# Side-chain replacements in a nanobody against a Bacteroidota protein

The target was a carboxypeptidase regulatory-like domain-containing protein from Bacteroidota.

Target sequence: MKFTGIKLAAITFAAAGLFAFNSLRSGSIKGTVSPAEGGVRAWAESSTDTLRAPVINGSYEITDAKPGSYKVIIEAKPPYKNAAKDGITVTDGQAADAGEIKLEK

Starting nanobody, numbered sequentially along the chain: QVQLVESGGGLVQAGGSLRLSCAASGSTSSISRMGWYRQAPGKERELVAAILLSSGSTYYADSVKGRFTISRDNAKNTVYLQMNSLKPEDTAVYYCAAHVVFQDGPYWGQGTQVTVSS

In silico complex, binder last:
């Protein structure tokens, strides 16, 4: 092991890390809906964007979500009422988990 | 169905201020987000400011940060755009937009002209 190589690798990682920190990547929002058959689509609303994905077998993943704060809204089918969860934060390149949203009649 | 009516536009000297209002009517309980766009002659319509009604979270274009403020009246379906330190570059037709839950695109108002003279 050469200490010079380690130092160069560390500098390279630091420079790459700085570029990565300055470059915000789209993330995603995932979650579940119960009962599984009650949800049709999940919507994510931010101050600038409206995104959606189908609810499949009680699960969803909304892709291409810019970093920011979102309200997730489950479009339900009868007899269930629509439901929502606010305060879902997407960070750079990360999947945010909205958890389970229970639908009620 | 949502109808939007903008008001408050006009002619103002550079450095001056204007306050735009947008009143929403119709099926307003389903509105999730409201915003202001502007379109100058020969340019594409651009988002200027927006507010998510559930949380109050806001967005501002870089060109207006620190000069423009979007706000809403809790008791009314109305949003405002306070425009301070106006520049000739702010000259445009300003459009109100309202996004409704479960829809991809917004409803638009008719627009109100803002003209900033040197």
């Amino acid at each position: 092991m050469k200490f010079t190589g380690i130092k160069l690798a560390a500098i390279t990682f630091a420079a790459a890390g700085l570029f990565a920190f300055n470059s915000l990547r789209s993330g995603s929002i995932k979650g579940t809906v119960s009962p599984a058959e009650g949800g049709v689509r999940a919507w994510a609303e931010s101050s600038t964007d409206t995104l959606r994905a189908p609810v499949i077998n009680g699960s969803y993943e909304i892709t291409d979500a810019k970093p920011g704060s979102y309200k997730v809204i489950i479009e339900a089918k009868p007899p269930y009422k629509n439901a929502a969860k606010d305060g879902i934060t997407v960070t750079d390149g990360q999947a945010a988990d909205a958890g389970e949203i229970k639908l009620e009649k | 169905q949502v109808q939007l009516v903008e008001s408050g536009g006009g002619l103002v000297q550079a450095g001056g201020s204007l306050r735009l209002s947008c009143a929403a009517s119709g099926s307003t309980s389903s509105i999730s987000r409201m915003g202001w766009y502007r379109q100058a002659p020969g340019k594409e319509r651009e988002l200027v400011a927006a507010i998510l009604l559930s949380s109050g979270s806001t967005y501002y274009a870089d060109s207006v940060k620190g000069r423009f403020t979007i706000s809403r009246d809790n008791a009314k379906n109305t949003v405002y755009l306070q425009m301070n330190s106006l520049k000739p570059e702010d000259t445009a037709v300003y459009y109100c937009a309202a996004h409704v839950v479960f829809q991809d695109g917004p409803y638009w108002g008719q627009g109100t002209q803002v003209t900033v003279s040197s």

All structures and binding effects here are computed estimates that would need testing by experiment.

## 1. L52W

With L52W, the binder's predicted association with the target deteriorated sharply. In the starting design, which served as the first template, L52 of CDR2 lay against target E45, S46 and S47. The tryptophan candidate could not be placed reliably, perhaps because its bulky rings did not fit.

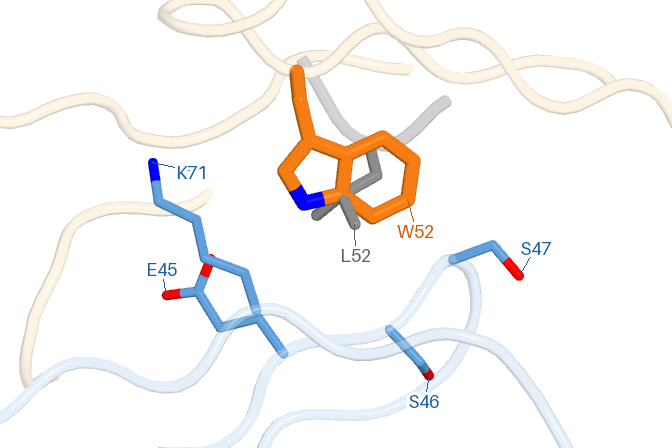
L52W near target E45, S46, S47 and K71, with the old side chain gray, the new one orange and target residues blue. The close-ups each come from a single predicted structure, whose polar contacts are dashed; a bond that most other predictions lack is treated as absent in the text.

## 2. V101S

The computed verdict on V101S was essentially unchanged binding, and the template stayed. In CDR3, valine only grazed target I73, and serine grazed target E45 and I73. Binder R33 lost its salt bridge to target E45 at no evident net cost.

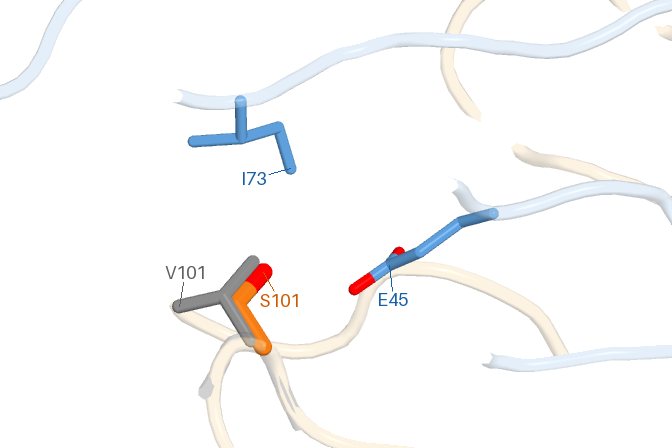
V101S beside target E45 and I73.

## 3. F102N

F102N was predicted to reduce affinity. The CDR3 phenylalanine rested against target W43, I73, E75 and N82. Asparagine kept W43 and E75 and added a hydrogen bond to W43, but lost the other two. Gains by binder R33, V101 and D104 apparently could not make up for the broad aromatic surface.

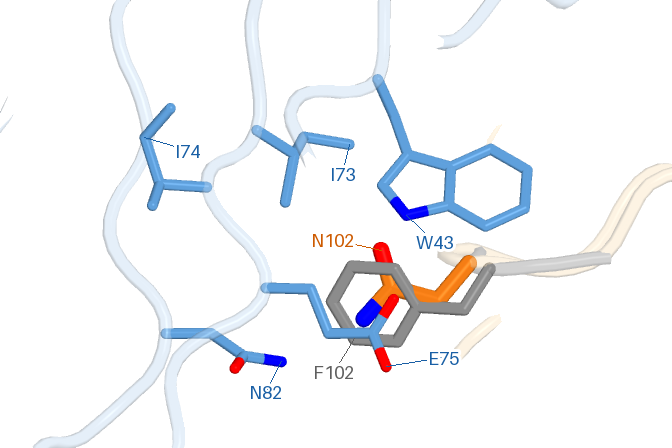
F102N among target W43, I73, I74, E75 and N82.

## 4. L52H

Relative to the template, L52H was expected to bind worse. Histidine exchanged leucine's packing for a hydrogen bond to target E45. Binder R33 gained a hydrogen bond to the backbone of target T48 but lost its salt bridge to E45. Since V101S had tolerated losing that bridge, the missing packing seemed the likelier cause.

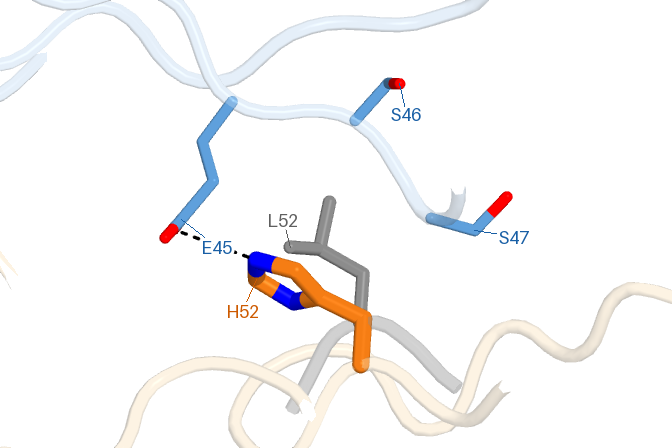
L52H beside target E45, S46 and S47.

## 5. S57T

With S57T, the modelled association improved, and this candidate became the template. Both serine and threonine at this CDR2 position only brushed target S47, and binder R33 stopped packing against target T48. These contacts did not explain the gain.

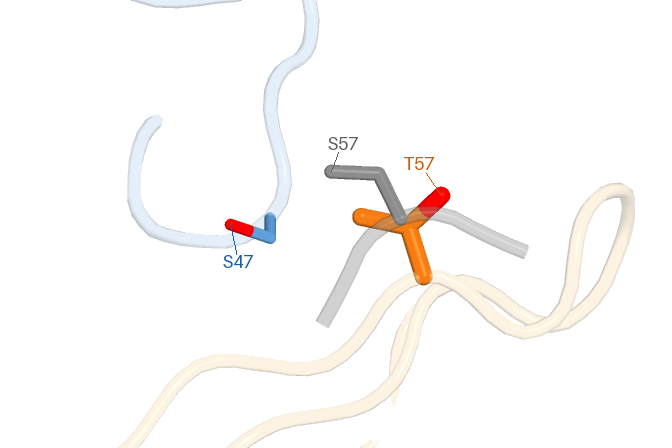
S57T next to target S47.

## 6. Q103Y

The verdict on Q103Y was greatly reduced predicted binding. The CDR3 glutamine made glancing contact with target W43 and T50, and tyrosine with W43 alone. So small a change in contacts left the large penalty unexplained.

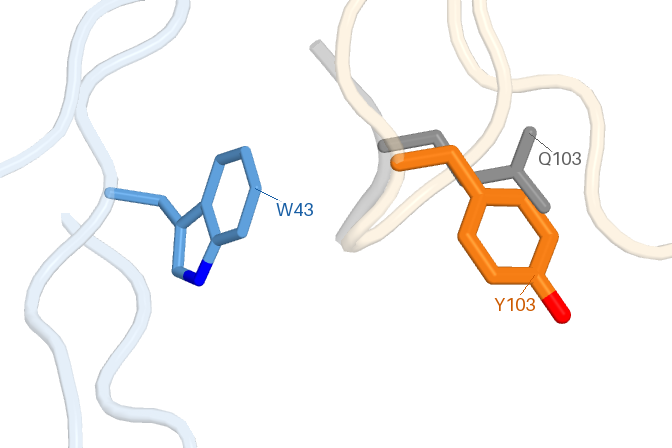
Q103Y next to target W43.

## 7. L52N

L52N was computed to be strongly affinity-reducing. Where leucine had fitted against target E45, S46 and S47, asparagine scarcely reached E45. The two side chains are similar in size, which suggested that leucine's nonpolar character mattered. Even polar target residues offer carbon atoms for packing.

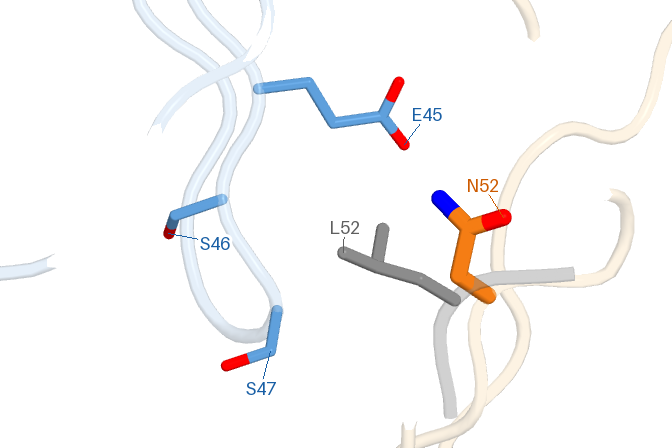
L52N beside target E45, S46 and S47.

## 8. S32L

Relative to the template, S32L was predicted to bind better, and it was carried forward with S57T. The CDR1 serine had formed a hydrogen bond to target E45, whereas leucine settled against both E45 and I73. Binder R33 regained its packing with target T48, while binder S54 gained contact with target K71 and a hydrogen bond to target D86. Covering nonpolar surface may have been worth more than the serine's hydrogen bond, which water could also supply.

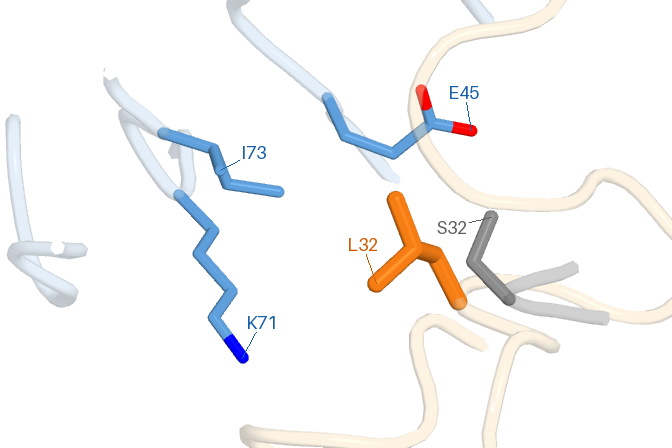
S32L among target E45, K71 and I73.

## 9. V100D

With V100D, the computed association deteriorated severely. V100 in CDR3 had no consistent contact with the target, yet the aspartate candidate gave no dependable binding arrangement. Valine may have supported the loop's shape from within the binder.

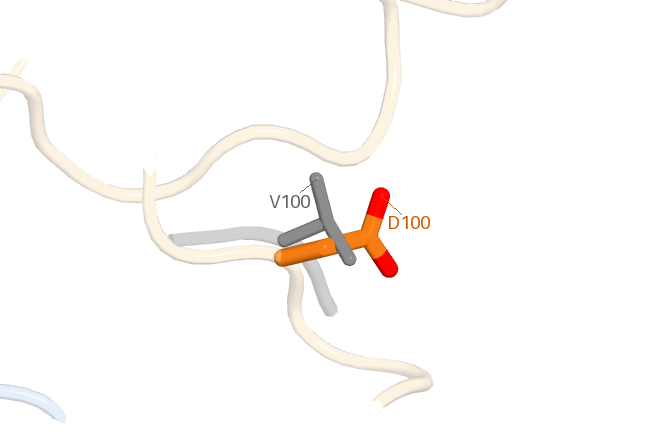
V100D overlaid on the template's pose, with no target residue close enough to draw.

## 10. A50D

The modelled verdict on A50D was much weaker binding. Binder A50 in CDR2 lightly touched target S47, and with aspartate the position of the binder became uncertain. A larger, charged group may have lacked room or access to water beside this target loop.

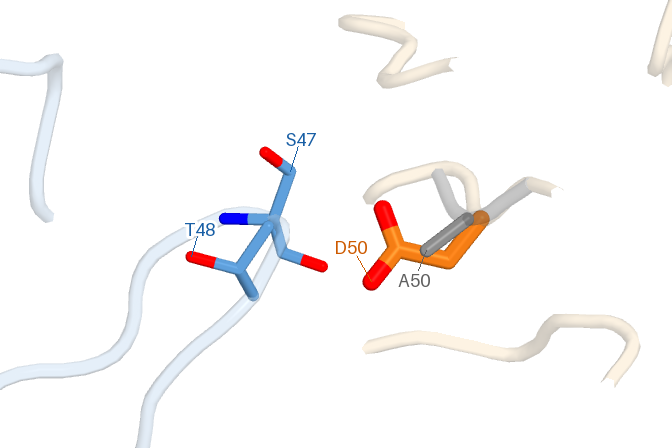
A50D overlaid on the template's pose, near target S47 and T48.

## 11. V100N

V100N was predicted to cut affinity sharply. Again, replacing a valine without a steady target partner left no convincing complex. Asparagine is neutral, so charge alone could not explain both results here. A need for a nonpolar or beta-branched residue would fit both.

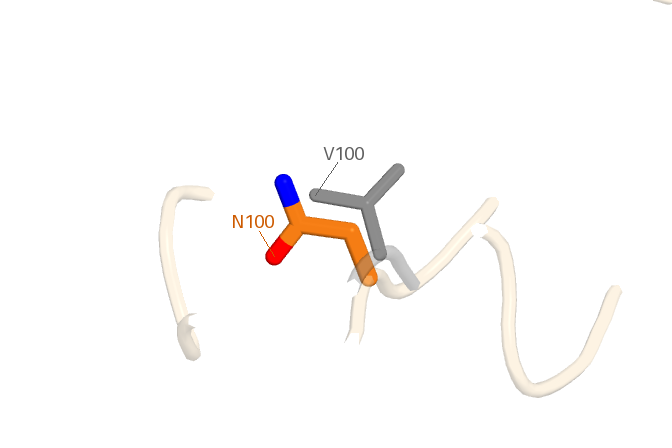
V100N overlaid on the template's pose, with no target residue near enough to show.

## 12. L52N

Relative to the template, now S32L/S57T, L52N was expected to bind worse. Leucine's packing with target E45, S46 and S47 gave way to no lasting contact. Binder R33 lost packing with target T48, and binder S54 lost target K71 and D86, although binder D104 gained packing with target R52. The penalty was smaller than before, but leucine was favored in both backgrounds.

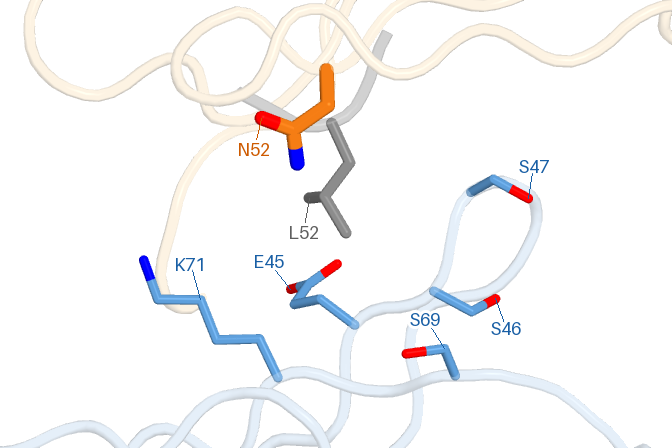
L52N with target E45, S46, S47, S69 and K71.

## 13. F102N

With F102N on this template, the predicted association deteriorated greatly. Asparagine again formed a hydrogen bond to target W43 while giving up target I73 and N82. This time binder V101 also lost packing with I73, which may have contributed to the larger penalty.

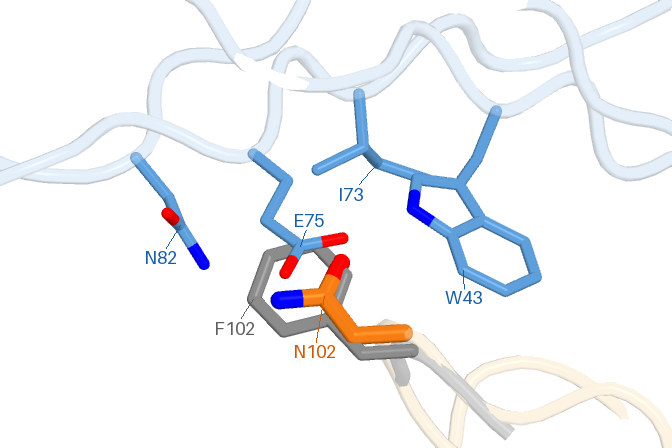
F102N among target W43, I73, E75 and N82.

## 14. R33Y

The computed verdict on R33Y was greatly reduced binding. The CDR1 arginine had formed a salt bridge to target E45 and hydrogen bonds to target T50 and the backbone of S46, T48 and D49, while lying along S47 to D49. Tyrosine yielded no trustworthy complex, plausibly because it lacks arginine's positive charge and multiple hydrogen-bond donors.

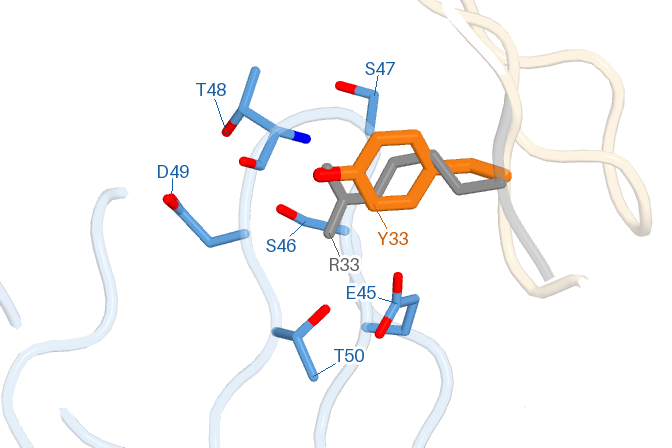
R33Y overlaid on the template's pose, with target E45 through T50.

## 15. F102I

F102I was modelled as strongly affinity-reducing. Isoleucine reached the same target residues as phenylalanine: W43, I73, E75 and N82. However, binder S54 and V101 lost packing with target K71 and I73, respectively, though binder D104 gained target W43. Together with F102N, this suggested that the site favored a flat aromatic ring, and that hydrophobicity alone was insufficient.

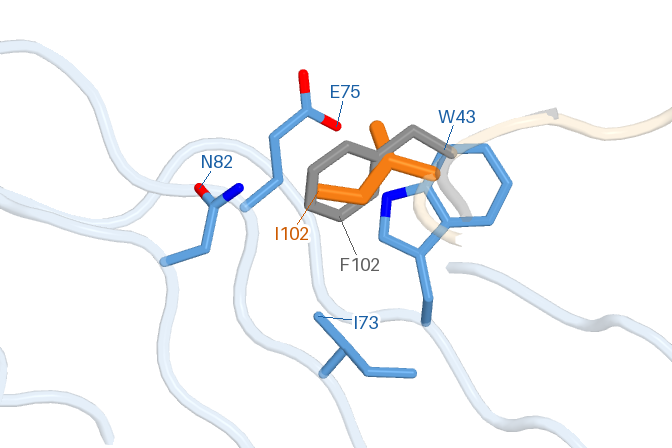
F102I among target W43, I73, E75 and N82.

## 16. L32H

Relative to the template, L32H was predicted to bind far worse. Histidine kept contact with target E45 and added a hydrogen bond to it, but lost target I73. Binder L52 and S54 also lost packing. As with serine, a polar bond to E45 seemed a poor substitute for leucine's nonpolar fit.

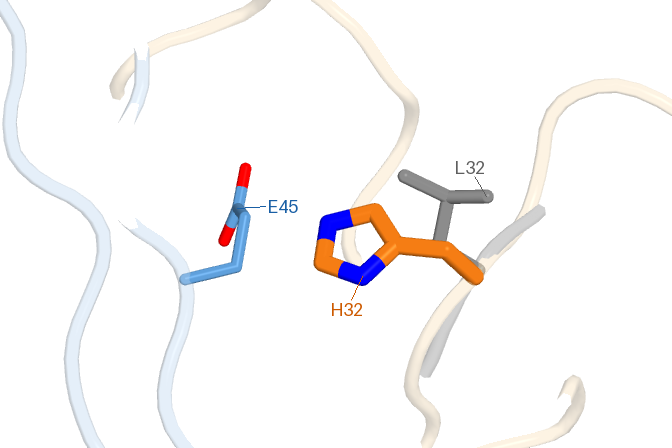
L32H beside target E45, with the old binder overlaid on the new pose.

## 17. D104F

With D104F, the predicted association improved, and the replacement was kept. The CDR3 aspartate had formed a salt bridge with target R52. Phenylalanine instead lay against target W43, T50 and R52, while binder L52 lost its packing with target S47. Aromatic rings pair well with tryptophan and arginine, and this broader contact probably outweighed the lost charge pair.

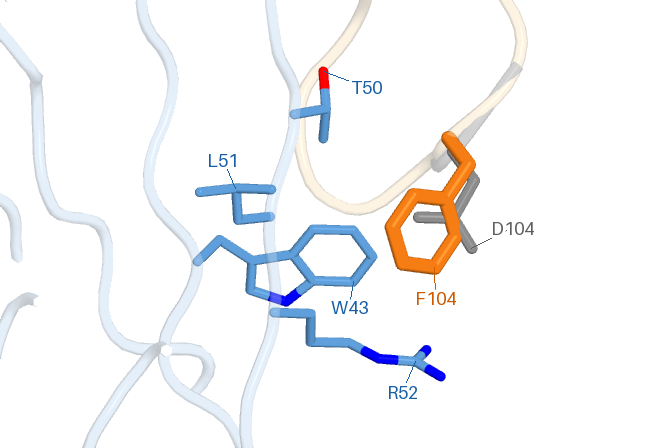
D104F with target W43, T50, L51 and R52.

## What the target wants from a binder

The best design was S32L/S57T/D104F. It was predicted to bind far better than the starting nanobody, and its interface was modelled with confidence.

Final sequence: QVQLVESGGGLVQAGGSLRLSCAASGSTSSILRMGWYRQAPGKERELVAAILLSSGTTYYADSVKGRFTISRDNAKNTVYLQMNSLKPEDTAVYYCAAHVVFQFGPYWGQGTQVTVSS

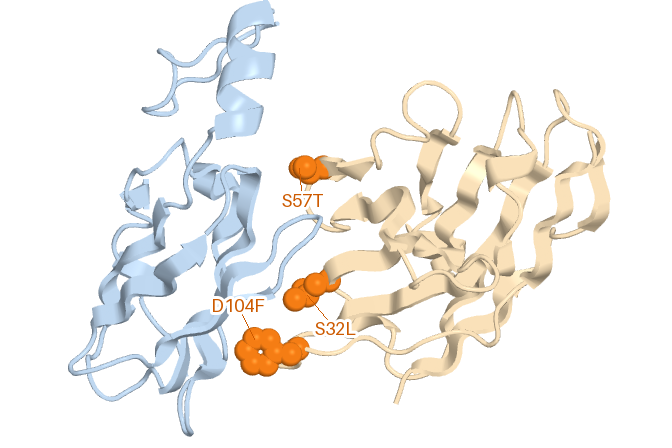
The whole final complex, with the target pale blue, the binder pale orange and the side chains changed from the start as orange spheres.

The predictions favored a polar anchor surrounded by nonpolar packing. The anchor was binder R33, which engaged target E45, T50 and the S46 to D49 loop. Leucines at binder positions 32 and 52 covered target E45, I73 and S46, while aromatic rings at binder positions 102 and 104 both met target W43. Threonine was preferred to serine at binder position 57 for no clear reason. Binder L47, S54 and Y59 also made contacts but were never varied, and position 101 tolerated serine in the starting design.

The predictions argued against trading packing for a hydrogen bond at binder positions 32, 52 or 102. They also disfavored tyrosine at 33, tryptophan at 52 and isoleucine at 102. Little contact with the target did not make a binder position free to change, since polar replacements at 100, aspartate at 50 and tyrosine at 103 all carried large predicted costs.